A lysine projects from a loop of the target, a DUF961 domain-containing protein, into a cluster of acidic side chains on an antibody Fv. Structures and outcomes here are computed by comparing predicted interfaces, and none is measured.

Target sequence: MYKVVAIKNYEFTRDIIVESQNSKQQYTAFDDSDLIGNDQFSFVKEQEIYDCKLGILGEANPSGETFDVLSKEKVGKMNLLKVSNSDGDNFYLPATADIKIGSQIKLNVKRYDLLSVNNIINDRTL

Starting Fv: VH: QVQLQQSGPELVRPGVSVKISCKGSGYTFTDAEMHWVKQSHAESLEWIGVIDPEDGTTNYNQKFKDKATMTVDISSSTAYLELARLTSEDSAIYYCARDLSGLFFLDYWGQGTLVTVSS VL: DIVMTQTPKFLLVSAGDKVTITCKASQSVSGYLTWYQQKPGQSPKLLIYYVFLRYTGVPDRFTGSGYGTDFTFTISTVQAEDLAVYFCQQANKDTLTFGGGTKVEIK

In silico complex, binder last:
Amino acid sequence: MYKVVAIKNYEFTRDIIVESQNSKQQYTAFDDSDLIGNDQFSFVKEQEIYDCKLGILGEANPSGETFDVLSKEKVGKMNLLKVSNSDGDNFYLPATADIKIGSQIKLNVKRYDLLSVNNIINDRTL
Amino acid sequence: QVQLQQSGPELVRPGVSVKISCKGSGYTFTDAEMHWVKQSHAESLEWIGVIDPEDGTTNYNQKFKDKATMTVDISSSTAYLELARLTSEDSAIYYCARDLSGLFFLDYWGQGTLVTVSS
Amino acid sequence: DIVMTQTPKFLLVSAGDKVTITCKASQSVSGYLTWYQQKPGQSPKLLIYYVFLRYTGVPDRFTGSGYGTDFTFTISTVQAEDLAVYFCQQANKDTLTFGGGTKVEIK
């Protein structure tokens, strides 16, 4: 569960700053749902709490942040890896055949992506 | 060892149809979507469409909607591409390619099927 | 439809050179940007997905970067075995679109 702390609008996208209600850590979630013309996240408001799924856009790096691989999870038609950071917050990466549950991935995080809010999915290609 | 094995080359006359097969092995066939890609020449890749083997749903590139039909046979782990009313414009290499994540990156490709349409 | 403009179309380089290939999208593609290598007589092979991630077994001389509409693929020190055509690929809600390809030849 994440509290929306702030919304910064751009012309076709927005940054949504969310606070994990578990860890109290904040993340800037990129919302491009308006760019693809579906506006599926337009209901999201500041100071409200939502069930959010966040993707990681990141580069593999031995000196990066450590994420524990928890499970595989299907979100819509996406096959994803559920991973957790050191604060116990969950994130998602694309599934690959070679990654084992219980292993670790080290990433230089470039961006967090807003994948779903209250089970409404940013399904921009299907 | 994921493998996509396609059917052999086709030499056909204009106006007929051809059906290309792609057998998937080394993975659970219904766990990944199957895409088809046309290569007319070395620097020309065109996406034809995608089929989800689990429920049979399809999405076609609008350019190919009247040309191509994608189907699957789950029992044989085989995807098919049928190309109708062939013309010389349809001469190309046709690839099947797997999309495991559903995020449209194609991690394994078949060897390609050459279709030659000659008068 | 999103138009992918891939440049340059051709590179003639020496072994050890840095290769840089650019793809520009007509609209933002977020994180669905992919790079493929196709060696002569072979099928395309996945190199880079999700803008930055190297696929299993891809050497670290291959890197991807970019954001929004501007994406770059780099070979830090090109080797003779890197002779190939390179394609970018994006996905939007309805279609996959490939760039026009970049042929890389080694002197």

Residues are numbered sequentially along each chain. HC and LC mark the antibody's heavy and light chains, and unmarked residues belong to the target. The lysine is Lys77, which forms salt bridges with HC Asp52 and HC Asp55. Each mutant is built on and compared with the reference, the best design so far.

## Mutant 1: HC E33Q

HC Glu33, in CDR-H1, only grazes Lys77. HC E33Q merits attention because it improves predicted binding, and it enters the reference. The glutamine brushes Lys77 and Leu126, too little to explain the gain. Removing a charge may ease repulsion among the acids around the lysine.

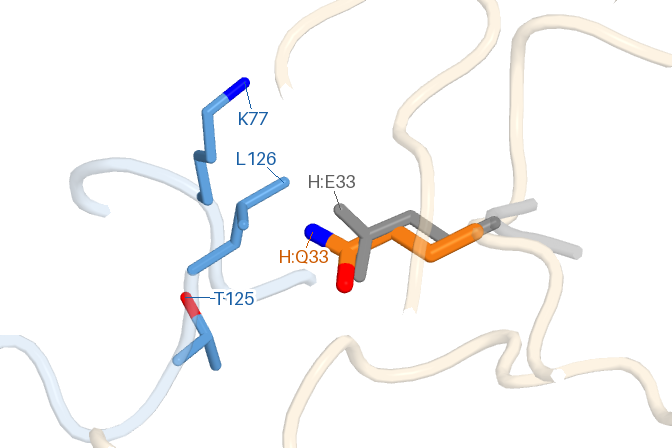
HC E33Q beside Lys77, Thr125 and Leu126, with the old side chain gray, the new one orange and target residues blue. Each close-up shows one of several predicted models, with close polar atoms joined by dashes; the text counts only contacts that most of the models share.

## Mutant 2: HC T57K

HC Thr57, in CDR-H2, rests against Leu126. According to the prediction, HC T57K makes the binder no better or worse at holding the target, so the reference stands. The lysine also lies against Leu126, its aliphatic stem probably serving as well as the threonine.

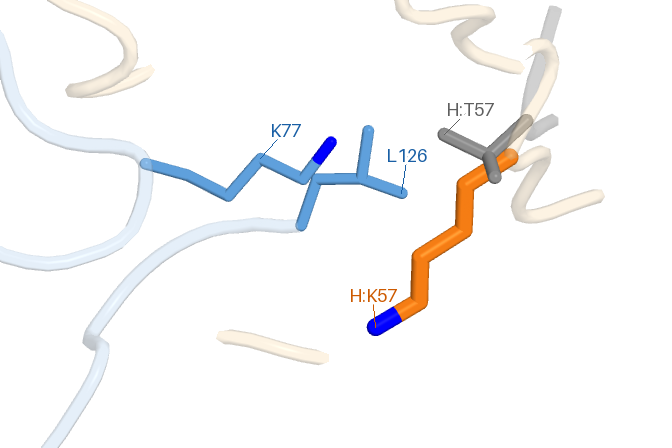
HC T57K with Lys77 and Leu126.

## Mutant 3: HC D31T, V50I and G102T

HC Asp31 makes a backbone hydrogen bond to Asn79, HC Val50 grazes Leu126, and HC Gly102 skims Lys77 and Thr125. Once HC D31T, V50I and G102T are made, the binder is expected to grip more loosely than the reference. Yet HC Thr31 keeps the bond, HC Ile50 packs against Leu126, and HC Thr102 meets Lys77 and bonds to its backbone. Lost charge or a constrained CDR-H3 could be responsible, but the substitutions cannot be separated.

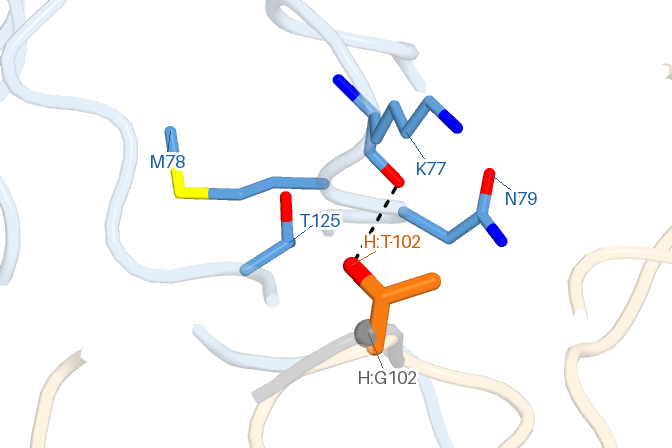
HC G102T with Lys77, Met78, Asn79 and Thr125.

## Mutant 4: HC L103F and LC G31S

HC Leu103 sits against Met78 and Pro94, while LC Gly31 lightly touches Leu57 and Arg111. Applied to the reference, HC L103F with LC G31S disfavors binding in the model. The phenylalanine adds Leu80 and a backbone hydrogen bond to Arg124, and the serine bonds to Arg111. However, LC Tyr50 loses Pro94 and LC Val51 loses Leu57, suggesting that the added bulk displaces neighboring packing.

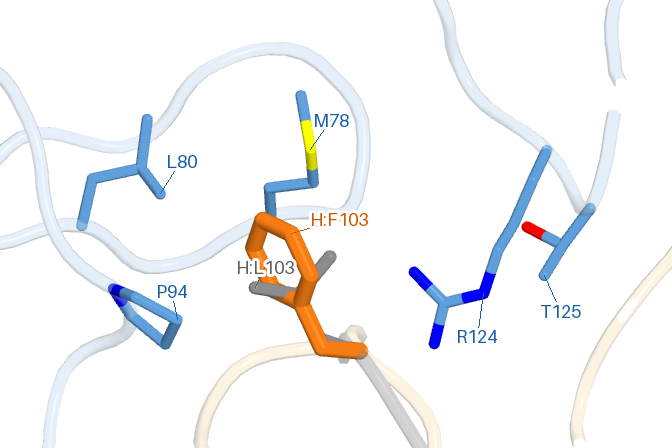
HC L103F with Met78, Leu80, Pro94, Arg124 and Thr125.

## Mutant 5: LC S30I, A91G and N92L

LC Ser30 hydrogen-bonds to Asp32, LC Ala91 has no stable contact, and LC Asn92 grazes Ile36 and Arg124. Modeled here are LC S30I, A91G and N92L, which together appear to enhance binding, and all are carried forward. LC Ile30 lies against Phe30, Asp32 and Leu35, and LC Leu92 against Ile36. The backbones of LC Gly91 and LC Leu92 both bond to Arg124. Covering the hydrophobic patch plausibly outweighs the lost serine bond, although no substitution can take sole credit.

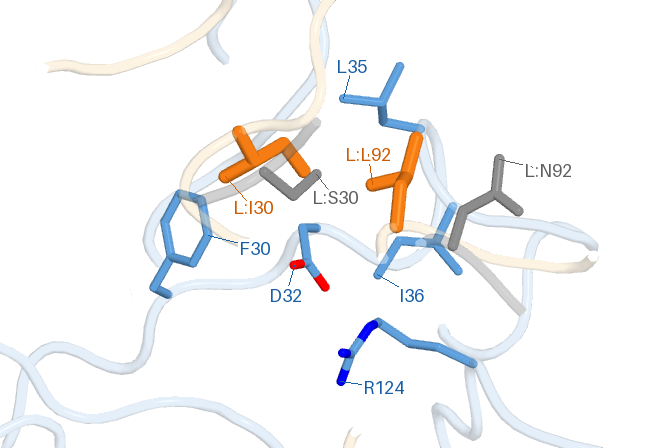
LC S30I and N92L with Phe30, Asp32, Leu35, Ile36 and Arg124, the old binder overlaid on the new pose.

## Mutant 6: HC Q33E, E54D and S101T

HC Gln33 now bonds to the Lys77 backbone and contacts Leu126, and HC Glu54 forms a salt bridge with Lys74. HC Ser101 pairs backbones with Asn79 and touches Pro94. For HC Q33E, E54D and S101T together, predicted binding worsens sharply. The model cannot place this mutant reliably, so its contacts are unknown. Reversing the first substitution may contribute, as may a shorter acid or a branched residue in CDR-H3.

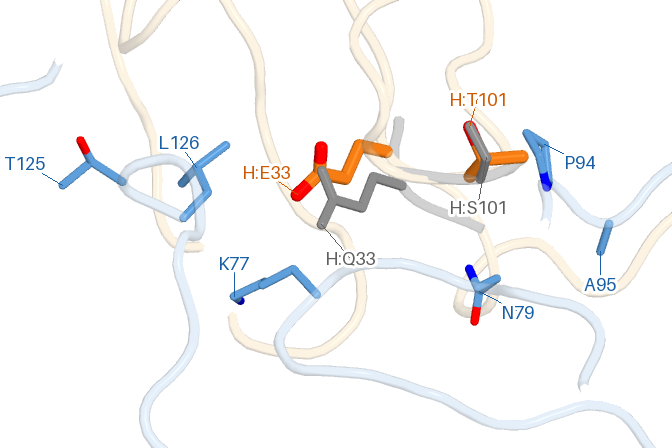
HC S101T and Q33E with Lys77, Asn79, Pro94, Ala95, Thr125 and Leu126.

## Mutant 7: LC D94N

LC Asp94, in CDR-L3, makes only glancing contact with Arg124. LC D94N merits attention because it greatly impairs predicted binding. The asparagine packs against Arg124 and Thr125 and bonds to both backbones, but contacts with Leu126, Ile36 and Glu59 disappear elsewhere. The aspartate's charge may suit the neighborhood of Arg124 even without a salt bridge.

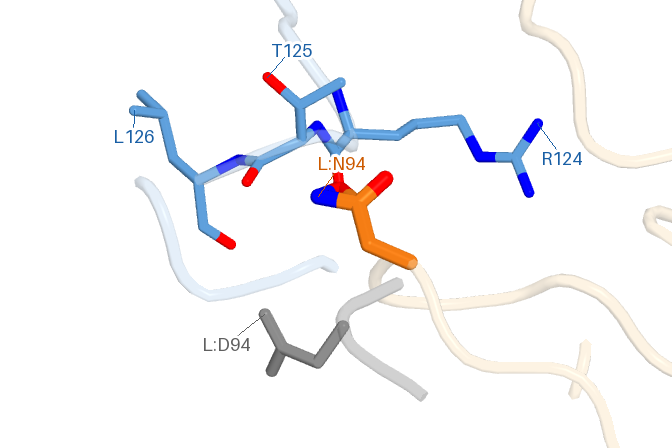
LC D94N with Arg124, Thr125 and Leu126.

## Mutant 8: LC S28T and D94N

LC Ser28, in CDR-L1, has no lasting target contact, and LC Asp94 grazes Arg124. According to the prediction, LC S28T with D94N makes the binder worse at holding the target. The threonine remains out of contact, while the asparagine touches Thr125 and bonds to its backbone. The loss is smaller than with LC D94N alone, for no clear structural reason.

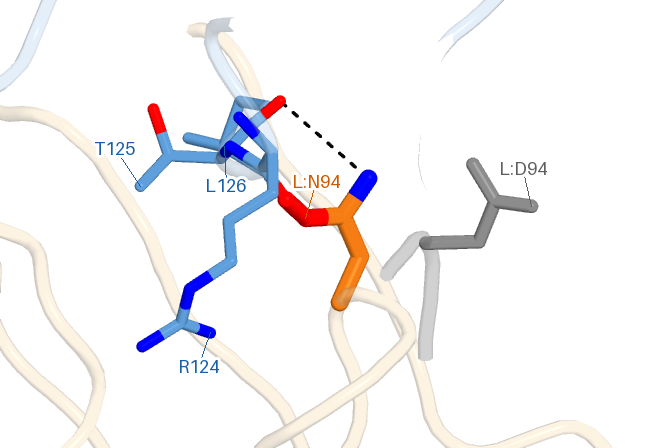
LC D94N, from the pair with LC S28T, beside Arg124, Thr125 and Leu126.

## Mutant 9: LC S28T and Y50W

LC Ser28 makes no stable contact, and LC Tyr50, in CDR-L2, lies against Leu57. With LC S28T and Y50W in place, the binder is expected to grip more tightly than the reference, and both are kept. The tryptophan spans Leu57 and Pro94, whereas the threonine merely brushes Leu35. The larger ring bridging two nonpolar residues is the likelier cause, but it is not tested alone.

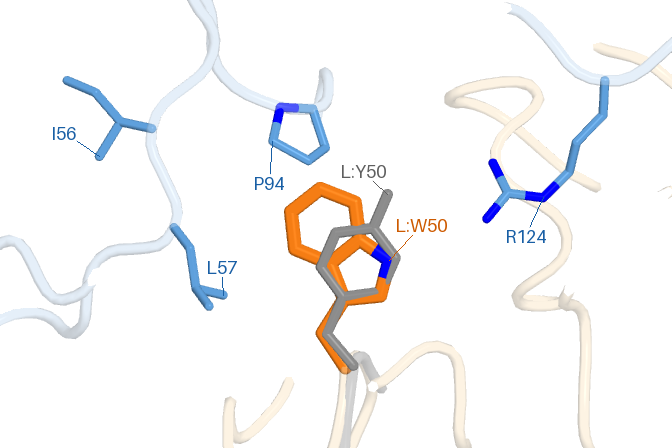
LC Y50W with Ile56, Leu57, Pro94 and Arg124.

## Mutant 10: LC D94N

In the updated reference, LC Asp94 grazes Thr125. Applied here, LC D94N is computed to disfavor binding. The asparagine contacts Thr125 and pairs backbones with Arg124, while LC Gly91 loses its bond to that arginine. The new bond may simply replace an existing one, leaving the lost charge uncompensated.

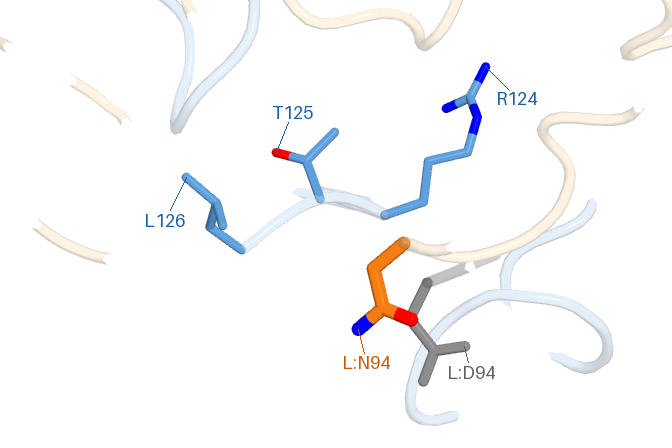
LC D94N, on the updated reference, with Arg124, Thr125 and Leu126.

## Mutant 11: LC V29I and D94N

LC Val29 has no persistent target contact, and LC Asp94 skims Thr125. The modeled pair, LC V29I and D94N, appears to leave binding unaffected, and the reference is retained. The isoleucine stays off the target, and the asparagine only brushes Arg124, Thr125 and Leu126. LC Ile29 may offset the asparagine's cost by adjusting the loops, though the contacts do not show how.

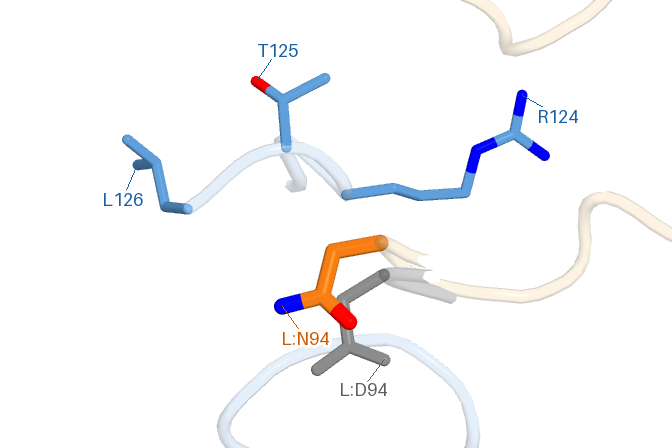
LC D94N, from the pair with LC V29I, beside Arg124, Thr125 and Leu126.

## Mutant 12: HC S101T and LC I30S

HC Ser101 engages the Asn79 backbone and Pro94, while LC Ile30 covers Phe30, Asp32 and Leu35. For HC S101T with LC I30S, predicted binding falls steeply. The threonine keeps both contacts and adds Ala95, but LC Ser30 offers only a hydrogen bond to Asp32. HC Asp52 and HC Thr57 also lose contacts with Lys77. Uncovering the hydrophobic patch is a plausible cause, although both mutants containing HC S101T fare badly.

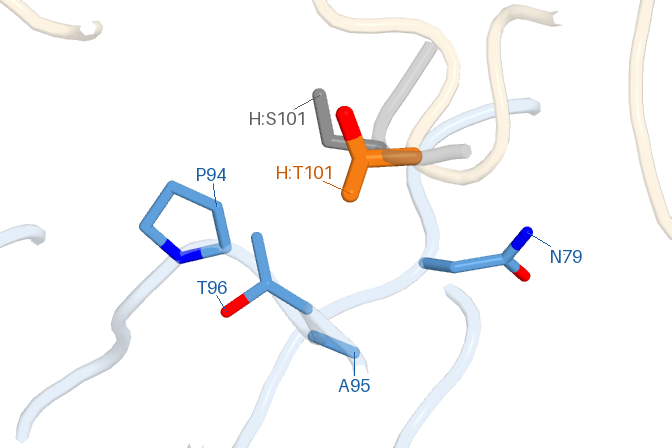
HC S101T with Asn79, Pro94, Ala95 and Thr96.

## Mutant 13: HC L106F

HC Leu106, in CDR-H3, has no regular contact with the target. HC L106F merits attention because it impairs predicted binding. The phenylalanine also stays clear, yet LC Tyr55 loses Thr96 and LC Leu92 loses its bond to Arg124. The ring may act indirectly, shifting how the two chains fit together.

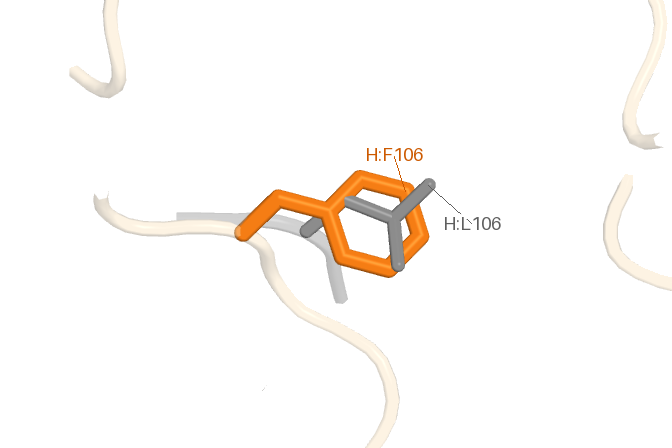
HC L106F, with no target residue near enough to draw.

## Mutant 14: HC D31Q

HC Asp31 bonds through its backbone to Asn79. According to the prediction, HC D31Q makes the binder much worse at holding the target. The bond survives, but HC Asp52 and HC Thr57 lose contacts with Lys77, and HC Leu100 leaves Ala95. As with the earlier threonine here, a negative charge is removed, which may matter on this lysine-rich face.

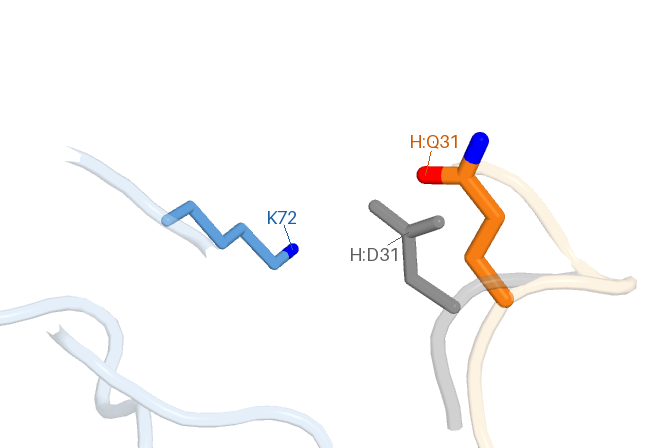
HC D31Q with Lys72.

## The design and its site

Mutant 9 is the best overall, carrying HC E33Q and LC S28T, S30I, Y50W, A91G and N92L. Its interface is modeled confidently, and its predicted binding far exceeds that of the starting Fv.

Final Fv: VH: QVQLQQSGPELVRPGVSVKISCKGSGYTFTDAQMHWVKQSHAESLEWIGVIDPEDGTTNYNQKFKDKATMTVDISSSTAYLELARLTSEDSAIYYCARDLSGLFFLDYWGQGTLVTVSS VL: DIVMTQTPKFLLVSAGDKVTITCKASQTVIGYLTWYQQKPGQSPKLLIYWVFLRYTGVPDRFTGSGYGTDFTFTISTVQAEDLAVYFCQQGLKDTLTFGGGTKVEIK

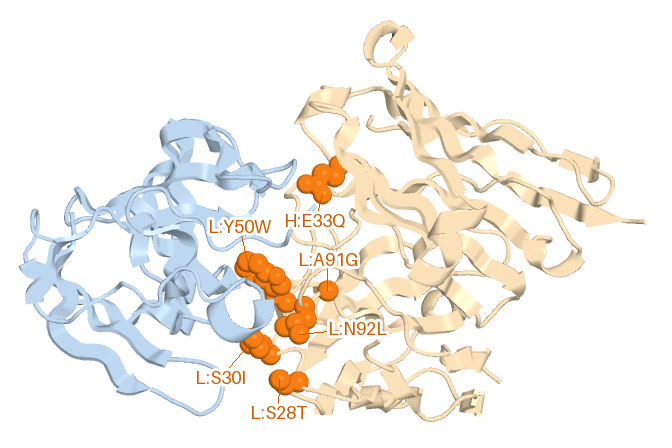
The final complex, with the target pale blue, the binder pale orange and the substituted side chains as orange spheres.

The predictions favor acids at HC 52, 54 and 55 facing Lys74 and Lys77, with neutral glutamine at HC 33. They also favor keeping aspartate at HC 31 and LC 94, although neither forms a salt bridge. Asn79 and Arg124 are held largely by the binder's backbone, at HC 31, 100 and 101 and at LC 91 and 92 respectively.

The nonpolar surfaces appear to want aliphatic side chains at LC 30 and 92, covering Phe30, Leu35 and Ile36, and a large aromatic at LC 50, across Leu57 and Pro94. Extra bulk in CDR-H3 is best avoided, since every mutant enlarging HC 101, 102, 103 or 106 is predicted to bind worse, though only the last is tested alone. Added local contacts are a poor guide here, because they often come with losses elsewhere in the interface.